The target is the KfrA N-terminal DNA-binding domain-containing protein from Burkholderiaceae.

Target sequence: MVKKEAKPPIAYSLEAQALQNIRNKLSGLLALLEVCEKDASAARRVWKAMKDDAEAVLVPMSQRQFLLWTDRTVLTAVGLESAPFYKVGNGTLNRYPELHEQVAIVTKDVRGLLQSANELAELSENQLARALRRERQRVKTLEEEVIRLRRKLRDSEDGVGALESEIRDLCRQHGLFRKPTLVKA

Starting minibinder sequence: SREAMREELRRLIALAEELLESVMSSAARHRRRSGGGDADLEAEARAIMDRIEARLRGTAMFLQVVSQ

Backbone model:
Amino acid sequence: MVKKEAKPPIAYSLEAQALQNIRNKLSGLLALLEVCEKDASAARRVWKAMKDDAEAVLVPMSQRQFLLWTDRTVLTAVGLESAPFYKVGNGTLNRYPELHEQVAIVTKDVRGLLQSANELAELSENQLARALRRERQRVKTLEEEVIRLRRKLRDSEDGVGALESEIRDLCRQHGLFRKPTLVKA
Amino acid sequence: SREAMREELRRLIALAEELLESVMSSAARHRRRSGGGDADLEAEARAIMDRIEARLRGTAMFLQVVSQ
Repeated sequence: MVKKEAKPPIAYSLEAQALQNIRNKLSGLLALLEVCEKDASAARRVWKAMKDDAEAVLVPMSQRQFLLWTDRTVLTAVGLESAPFYKVGNGTLNRYPELHEQVAIVTKDVRGLLQSANELAELSENQLARALRRERQRVKTLEEEVIRLRRKLRDSEDGVGALESEIRDLCRQHGLFRKPTLVKA
Repeated sequence: SREAMREELRRLIALAEELLESVMSSAARHRRRSGGGDADLEAEARAIMDRIEARLRGTAMFLQVVSQ
């Protein structure tokens, strides 16, 4: 065993393997999401398969299911290739906060998409029209959020400009000349 | 009609794509002008982009269902 300042070599290998496993699983799930959004029939078949076997994790729709997910059968069935998957410890995912957040988002998105594909396919024309009106409102709400975010971003930019000017004035006042530097409080 | 629904869904997809581009562009400009030091605003922009992408996927699925 070779010891170095930070970690032994086997610890780096195990950490790298754990990280790659999470990335492989997430990549497979994202690819599945893309296929299902373009093929409602595939999405419905996947949804029904999962309902037929509630104990098997064929497609993870929650973080907990993502940790337990090892069965690539659904990916193969929709024509996707993937590296082997392994179980993930809950503590392992917590070590990678960005991936942890992505897993939560993607599993929720998968659940919503598969449920929607099944539900929409069974709607009458009148029910579809109502669902379309709801879709319009959801996009409008996002537009309003984007407008508010853009205002916040502009206000932040304007505040930086004001501080840079103040710093430049203080530098002139003290006979100094240097590039303005802004540090957020 | 189904064709009217498809056309509306295509319009909503196009609008959502424009919103995504707008957020991406605004966030990139902010990082250049502010040095990228506002973690709260960066997190909010990321959350909004994620929601737009989820909406695009849902709207695309809707279009597929109406097209079959």

All structures and binding effects described here come from computational prediction rather than measurement.

Trial 1 changes G to Y at position 58, in the binder's second helix, where glycine only grazes target E135. Computed binding goes up, and this variant replaces the starting design as the reference. Y58 packs against target S116, L120 and E135, so the ring probably fills space that glycine leaves empty.

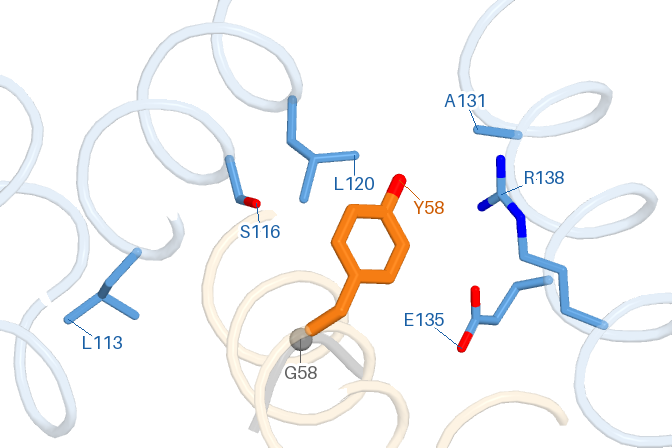
G to Y at position 58 near target S116, L120 and E135, with the old side chain gray, the new one orange and target residues blue. The close-ups each come from a single predicted structure, whose polar contacts are dashed; the discussion ignores those that don't recur across predictions.

Trial 2 combines R to K at position 33, in the first helix, with I to D at position 48, in the second. R33 forms a salt bridge with target E157, and I48 rests on target E145 and L149. The variant scores far below the reference and is discarded. No reliable complex is predicted. Placing a carboxylate beside a leucine and another acid is a plausible cause, although the mutations are not tested separately.

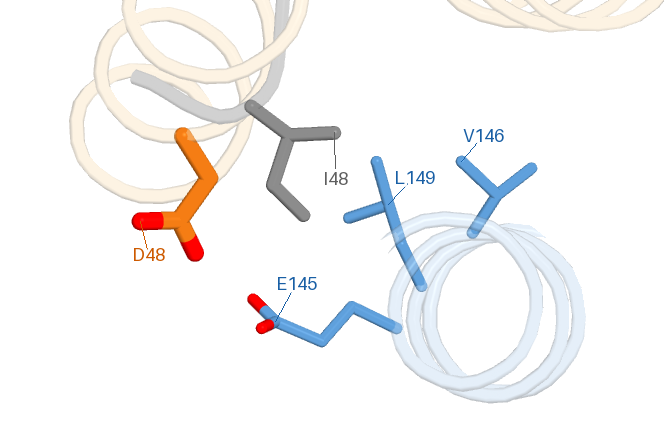
I to D at position 48, with target E145, V146 and L149.

Trial 3 makes S to T at position 34 and F to M at position 62. S34, in the first helix, skims target S156, E157 and V160, while F62, in the second, lies against target L120, L128, A131 and L132. Computed binding holds level, so the reference stays. T34 packs on target E157 and V160, and M62 keeps all the ring's partners except L128. A long, flexible hydrophobic chain may be an adequate substitute here.

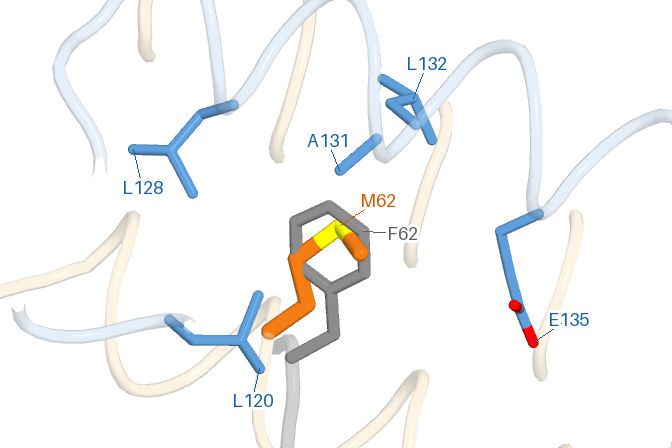
F to M at position 62, with target L120, L128, A131 and L132.

Trial 4 replaces two arginines: R to L at position 33 and R to K at position 55. R33 pairs with target E157. R55, in the second helix, pairs with target E135 and packs on L142 and the like-charged R138. The result scores alongside the reference and is not kept. K55 preserves its salt bridge, whereas L33 retains only packing, suggesting that the charge at position 33 is dispensable.

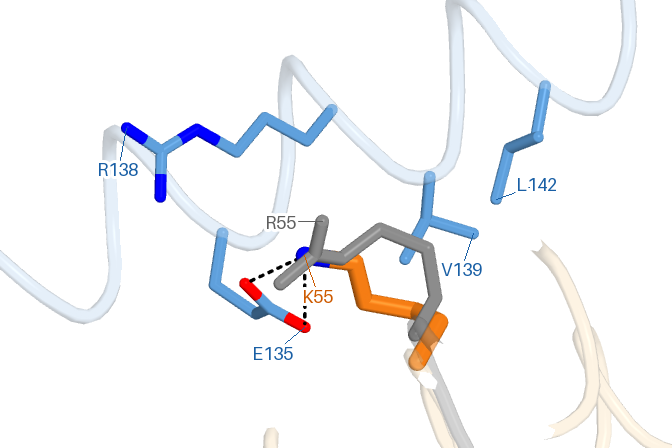
R to K at position 55, with target E135, R138, V139 and L142.

Trial 5 introduces S to E at position 25, a first-helix site with no lasting target contact, and Y to G at position 58, where the ring meets target S116, L120 and E135. Computed binding goes down, and both mutations are dropped. E25 also makes no lasting contact, G58 hardly reaches the target, and binder Q64 loses hydrogen bonds to the target backbone. Together with trial 1, this points to the missing tyrosine as the cause.

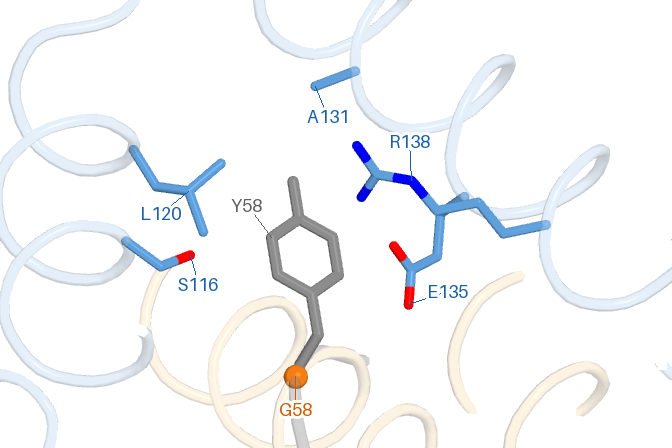
Y to G at position 58, with target S116, L120 and E135.

Trial 6 tests S to D at position 26 and I to L at position 52. From opposite helices, S26 hydrogen-bonds to target R150 and I52 touches target L142. Computed binding is essentially unchanged, as is the reference. L52 keeps its partner and D26 forms a salt bridge with target R150, but binder S22 loses its hydrogen bond to that arginine. One polar interaction may simply be replacing others.

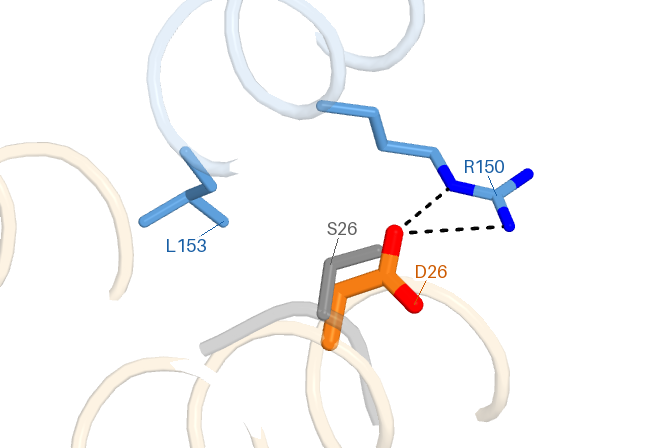
S to D at position 26, with target R150 and L153.

Trial 7 makes a single mutation, F to I at position 62, where the ring contacts target L120, L128, A131 and L132. This variant scores below the reference and is set aside. I62 reaches only target L120 and A131. Isoleucine is hydrophobic but short and branched, and it apparently cannot span the patch to L132 as phenylalanine and methionine do.

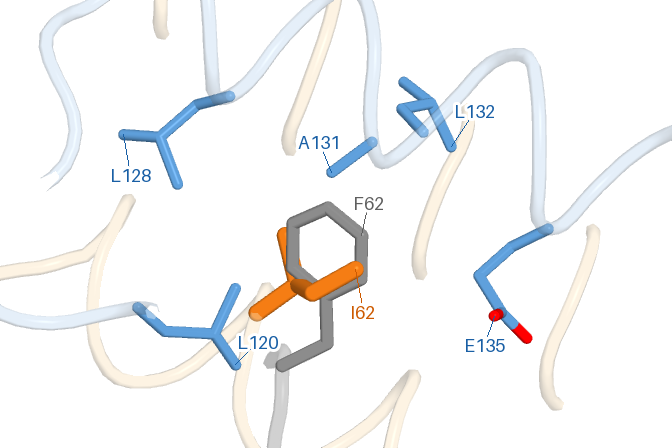
F to I at position 62, with target L120, L128, A131 and L132.

Trial 8 brings in S to W at position 26 and R to Y at position 55. These replace the hydrogen bond to target R150 and the side chain lying along target E135, R138 and L142. Computed binding goes down sharply, and the reference stands. The prediction offers no dependable binding arrangement. Bulky rings may fit poorly among these charged target side chains, but either mutation could be responsible.

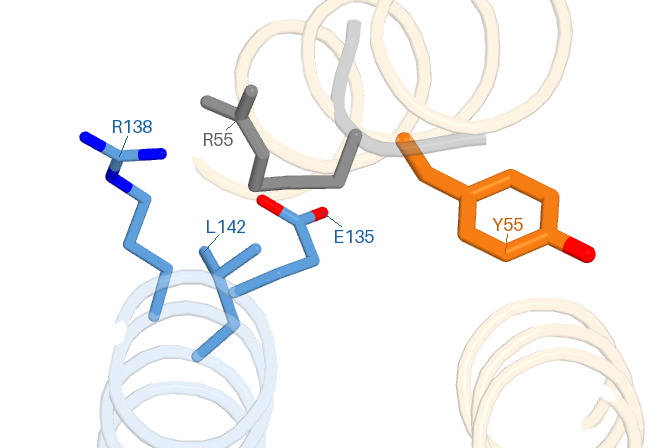
R to Y at position 55, with target E135, R138 and L142.

Trial 9 changes L to I at position 41 and Q to Y at position 64, near opposite ends of the second helix. L41 packs on target K152 and L153. Q64 touches target K38 and hydrogen-bonds to the backbone of target E37, D39 and A40. The variant scores about even with the reference and is not adopted. I41 keeps the same partners, while Y64 moves to target R44 and W47. Its new packing may offset the lost hydrogen bonds.

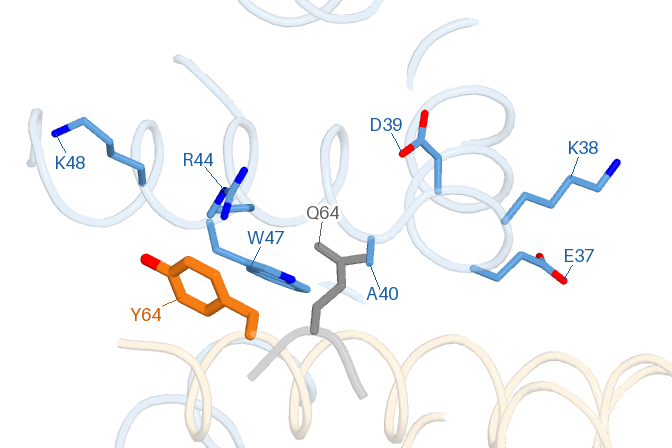
Q to Y at position 64, with target E37, D39, A40, R44 and W47.

Trial 10 pairs A to I at position 45 with F to L at position 62. A45, in the second helix, only brushes target L149, while F62 covers the hydrophobic patch that includes target L128 and L132. Computed binding goes down, so neither mutation is retained. I45 adds packing on target L149 and L153, but L62 reaches only target L120 and A131. The resemblance to trial 7 makes position 62 the likelier cause.

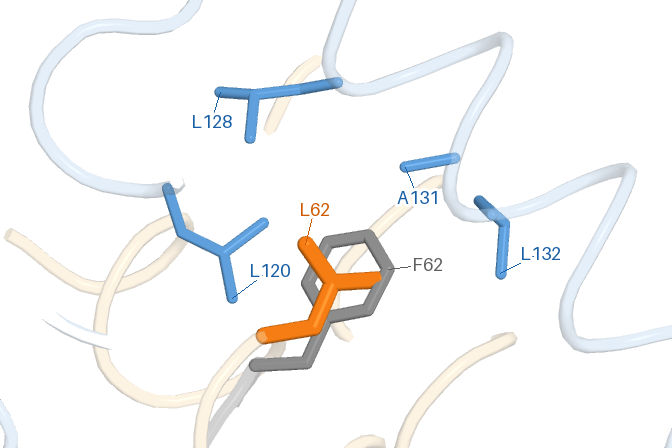
F to L at position 62, with target L120, L128, A131 and L132.

Trial 11 makes D to H at position 50 and M to L at position 61, both in the second helix. D50 has no persistent partner, and M61 sits against target A40, L113 and A117. The pair scores above the reference and is carried forward. H50 packs on target I105 and hydrogen-bonds to D109, while L61 adds target S116 and L120 to methionine's contacts. Fuller packing and the removal of an acid near target D109 could both contribute.

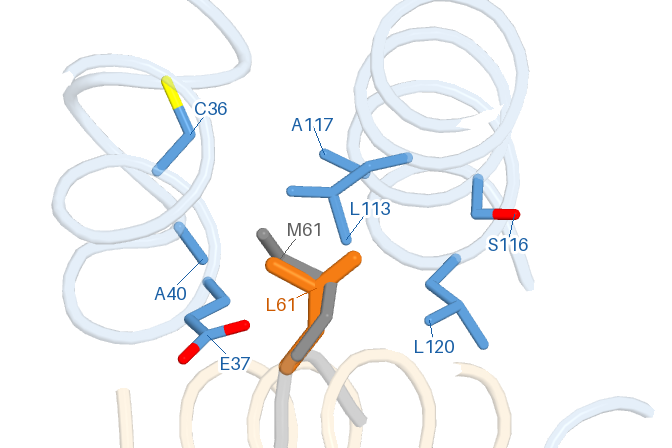
M to L at position 61, with target A40, L113, S116, A117 and L120.

Trial 12 combines E to R at position 8 with R to A at position 57. E8, in the first helix, touches target L132 and pairs with R136. R57, in the second, packs on target L33 and E37 and pairs with D109. Computed binding goes down steeply, and the variant is rejected. No trustworthy complex emerges. R8 would face a like charge and A57 could not sustain a salt bridge, so either change might explain the loss.

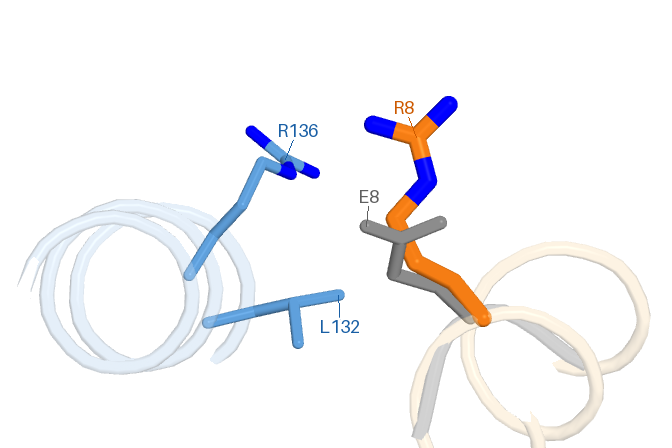
E to R at position 8, with target L132 and R136.

Trial 13 introduces M to Q at position 5 and R to E at position 55. M5, early in the first helix, packs on target L128, A129 and L132, and R55 pairs with target E135 beside R138. Computed binding shows no clear change, leaving the reference in place. Q5 touches only target L132, while E55 now pairs with target R138 and sits near E135. Having neighbors of both signs probably lets position 55 accept either charge.

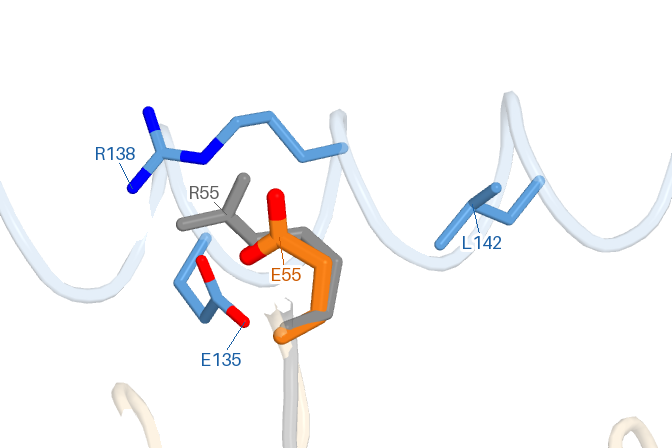
R to E at position 55, with target E135, R138 and L142.

Trial 14 tests E to D at position 8, the partner of target L132 and R136, and A to S at position 60, a second-helix site that grazes target E37. The variant scores level with the reference and goes no further. D8 preserves both packing and salt bridge, and S60 remains peripheral. A shorter acid seems sufficient to reach target R136.

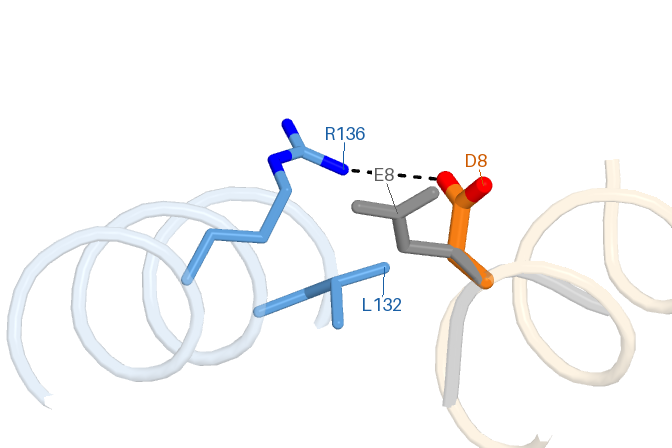
E to D at position 8, with target L132 and R136.

Trial 15 changes S to R at position 34, where serine now just skims target V160. Computed binding stays about the same, and serine is retained. R34 hydrogen-bonds to target S156 and packs on V160. These contacts lie at the edge of the interface, where exposure to solvent may limit their value.

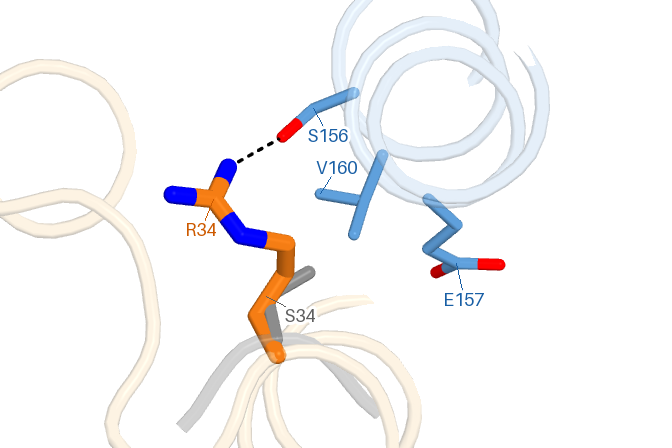
S to R at position 34, with target S156, E157 and V160.

Trial 16 makes R to H at position 2, at the start of the first helix, where arginine forms a salt bridge with target E125. The variant scores on a par with the reference, which stays. H2 hydrogen-bonds to the same glutamate, suggesting that a polar contact serves as well as an ion pair here.

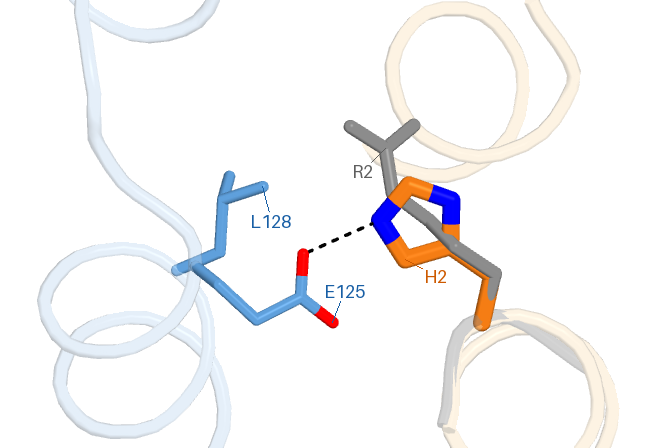
R to H at position 2, with target E125 and L128.

Trial 17 combines A to Y at position 16 with Q to S at position 64. A16, midway along the first helix, has no stable target contact. Q64 now packs on target K38 and A40 and hydrogen-bonds to the K38 backbone. Computed binding goes up, making this variant the reference. Y16 packs on target E135, V139 and L142 and hydrogen-bonds to E135. S64 bonds to the backbone of target K38 and A40, and binder L61 and Q68 gain hydrogen bonds to target E37 and S41. Both the added ring and a closer fit around serine may help.

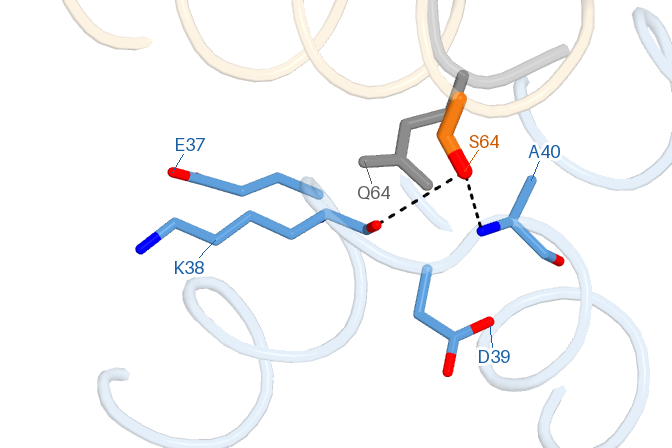
Q to S at position 64, with target E37, K38, D39 and A40.

Trial 18 makes H to V at position 50 and R to Y at position 57. H50 touches target I105, while R57 packs on target L33 and forms salt bridges with E37 and D109. The variant scores far below the reference and is discarded. Neither new side chain holds a target contact, and binder Y58 and L61 each lose some of theirs. This face of the second helix probably loosens, although the two mutations' effects cannot be separated.

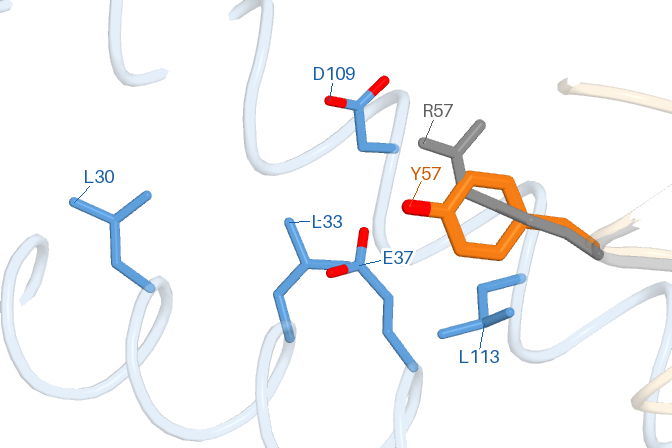
R to Y at position 57, with target L33, E37 and D109.

The best design comes from trial 17. It carries Y16, H50, Y58, L61 and S64, and its computed binding is far above that of the starting design.

Final sequence: SREAMREELRRLIALYEELLESVMSSAARHRRRSGGGDADLEAEARAIMHRIEARLRYTALFLSVVSQ

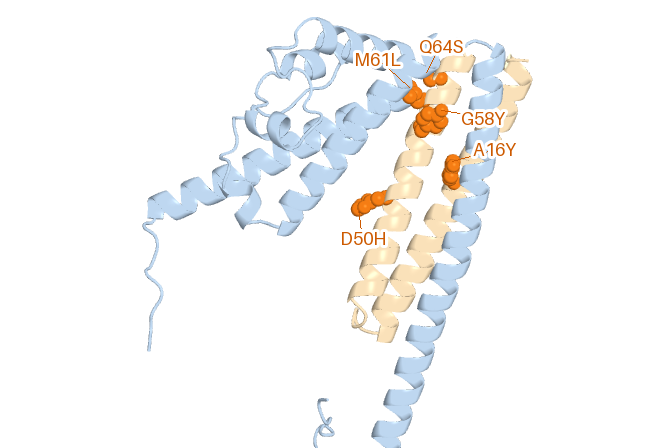
The final complex, with the target pale blue, the binder pale orange and side chains that differ from the start as orange spheres.

Against this target, the predictions favor a binder whose two helices follow the long target helix while the second also engages the surface around target E37, D109 and L120. The clearest preferences are for tyrosine at binder position 58 and for phenylalanine, or possibly methionine, at 62 to reach target L132. Y16 with S64, and H50 with L61, are favored as pairs. Hydrophobic binder residues such as L12, L19 and I48 line the rest of the interface, though their individual contributions are untested.

The predictions also favor keeping an acid at binder position 8 opposite target R136, and arginine at 57 between target E37 and D109, with evidence for both coming from paired mutations. Binder positions 2, 33 and 34 tolerate change, and 55 accepts either charge. They disfavor glycine at 58 and shorter branched side chains at 62. Less certainly, they argue against an acid at 48 and bulky aromatics at 26, 55 or 57.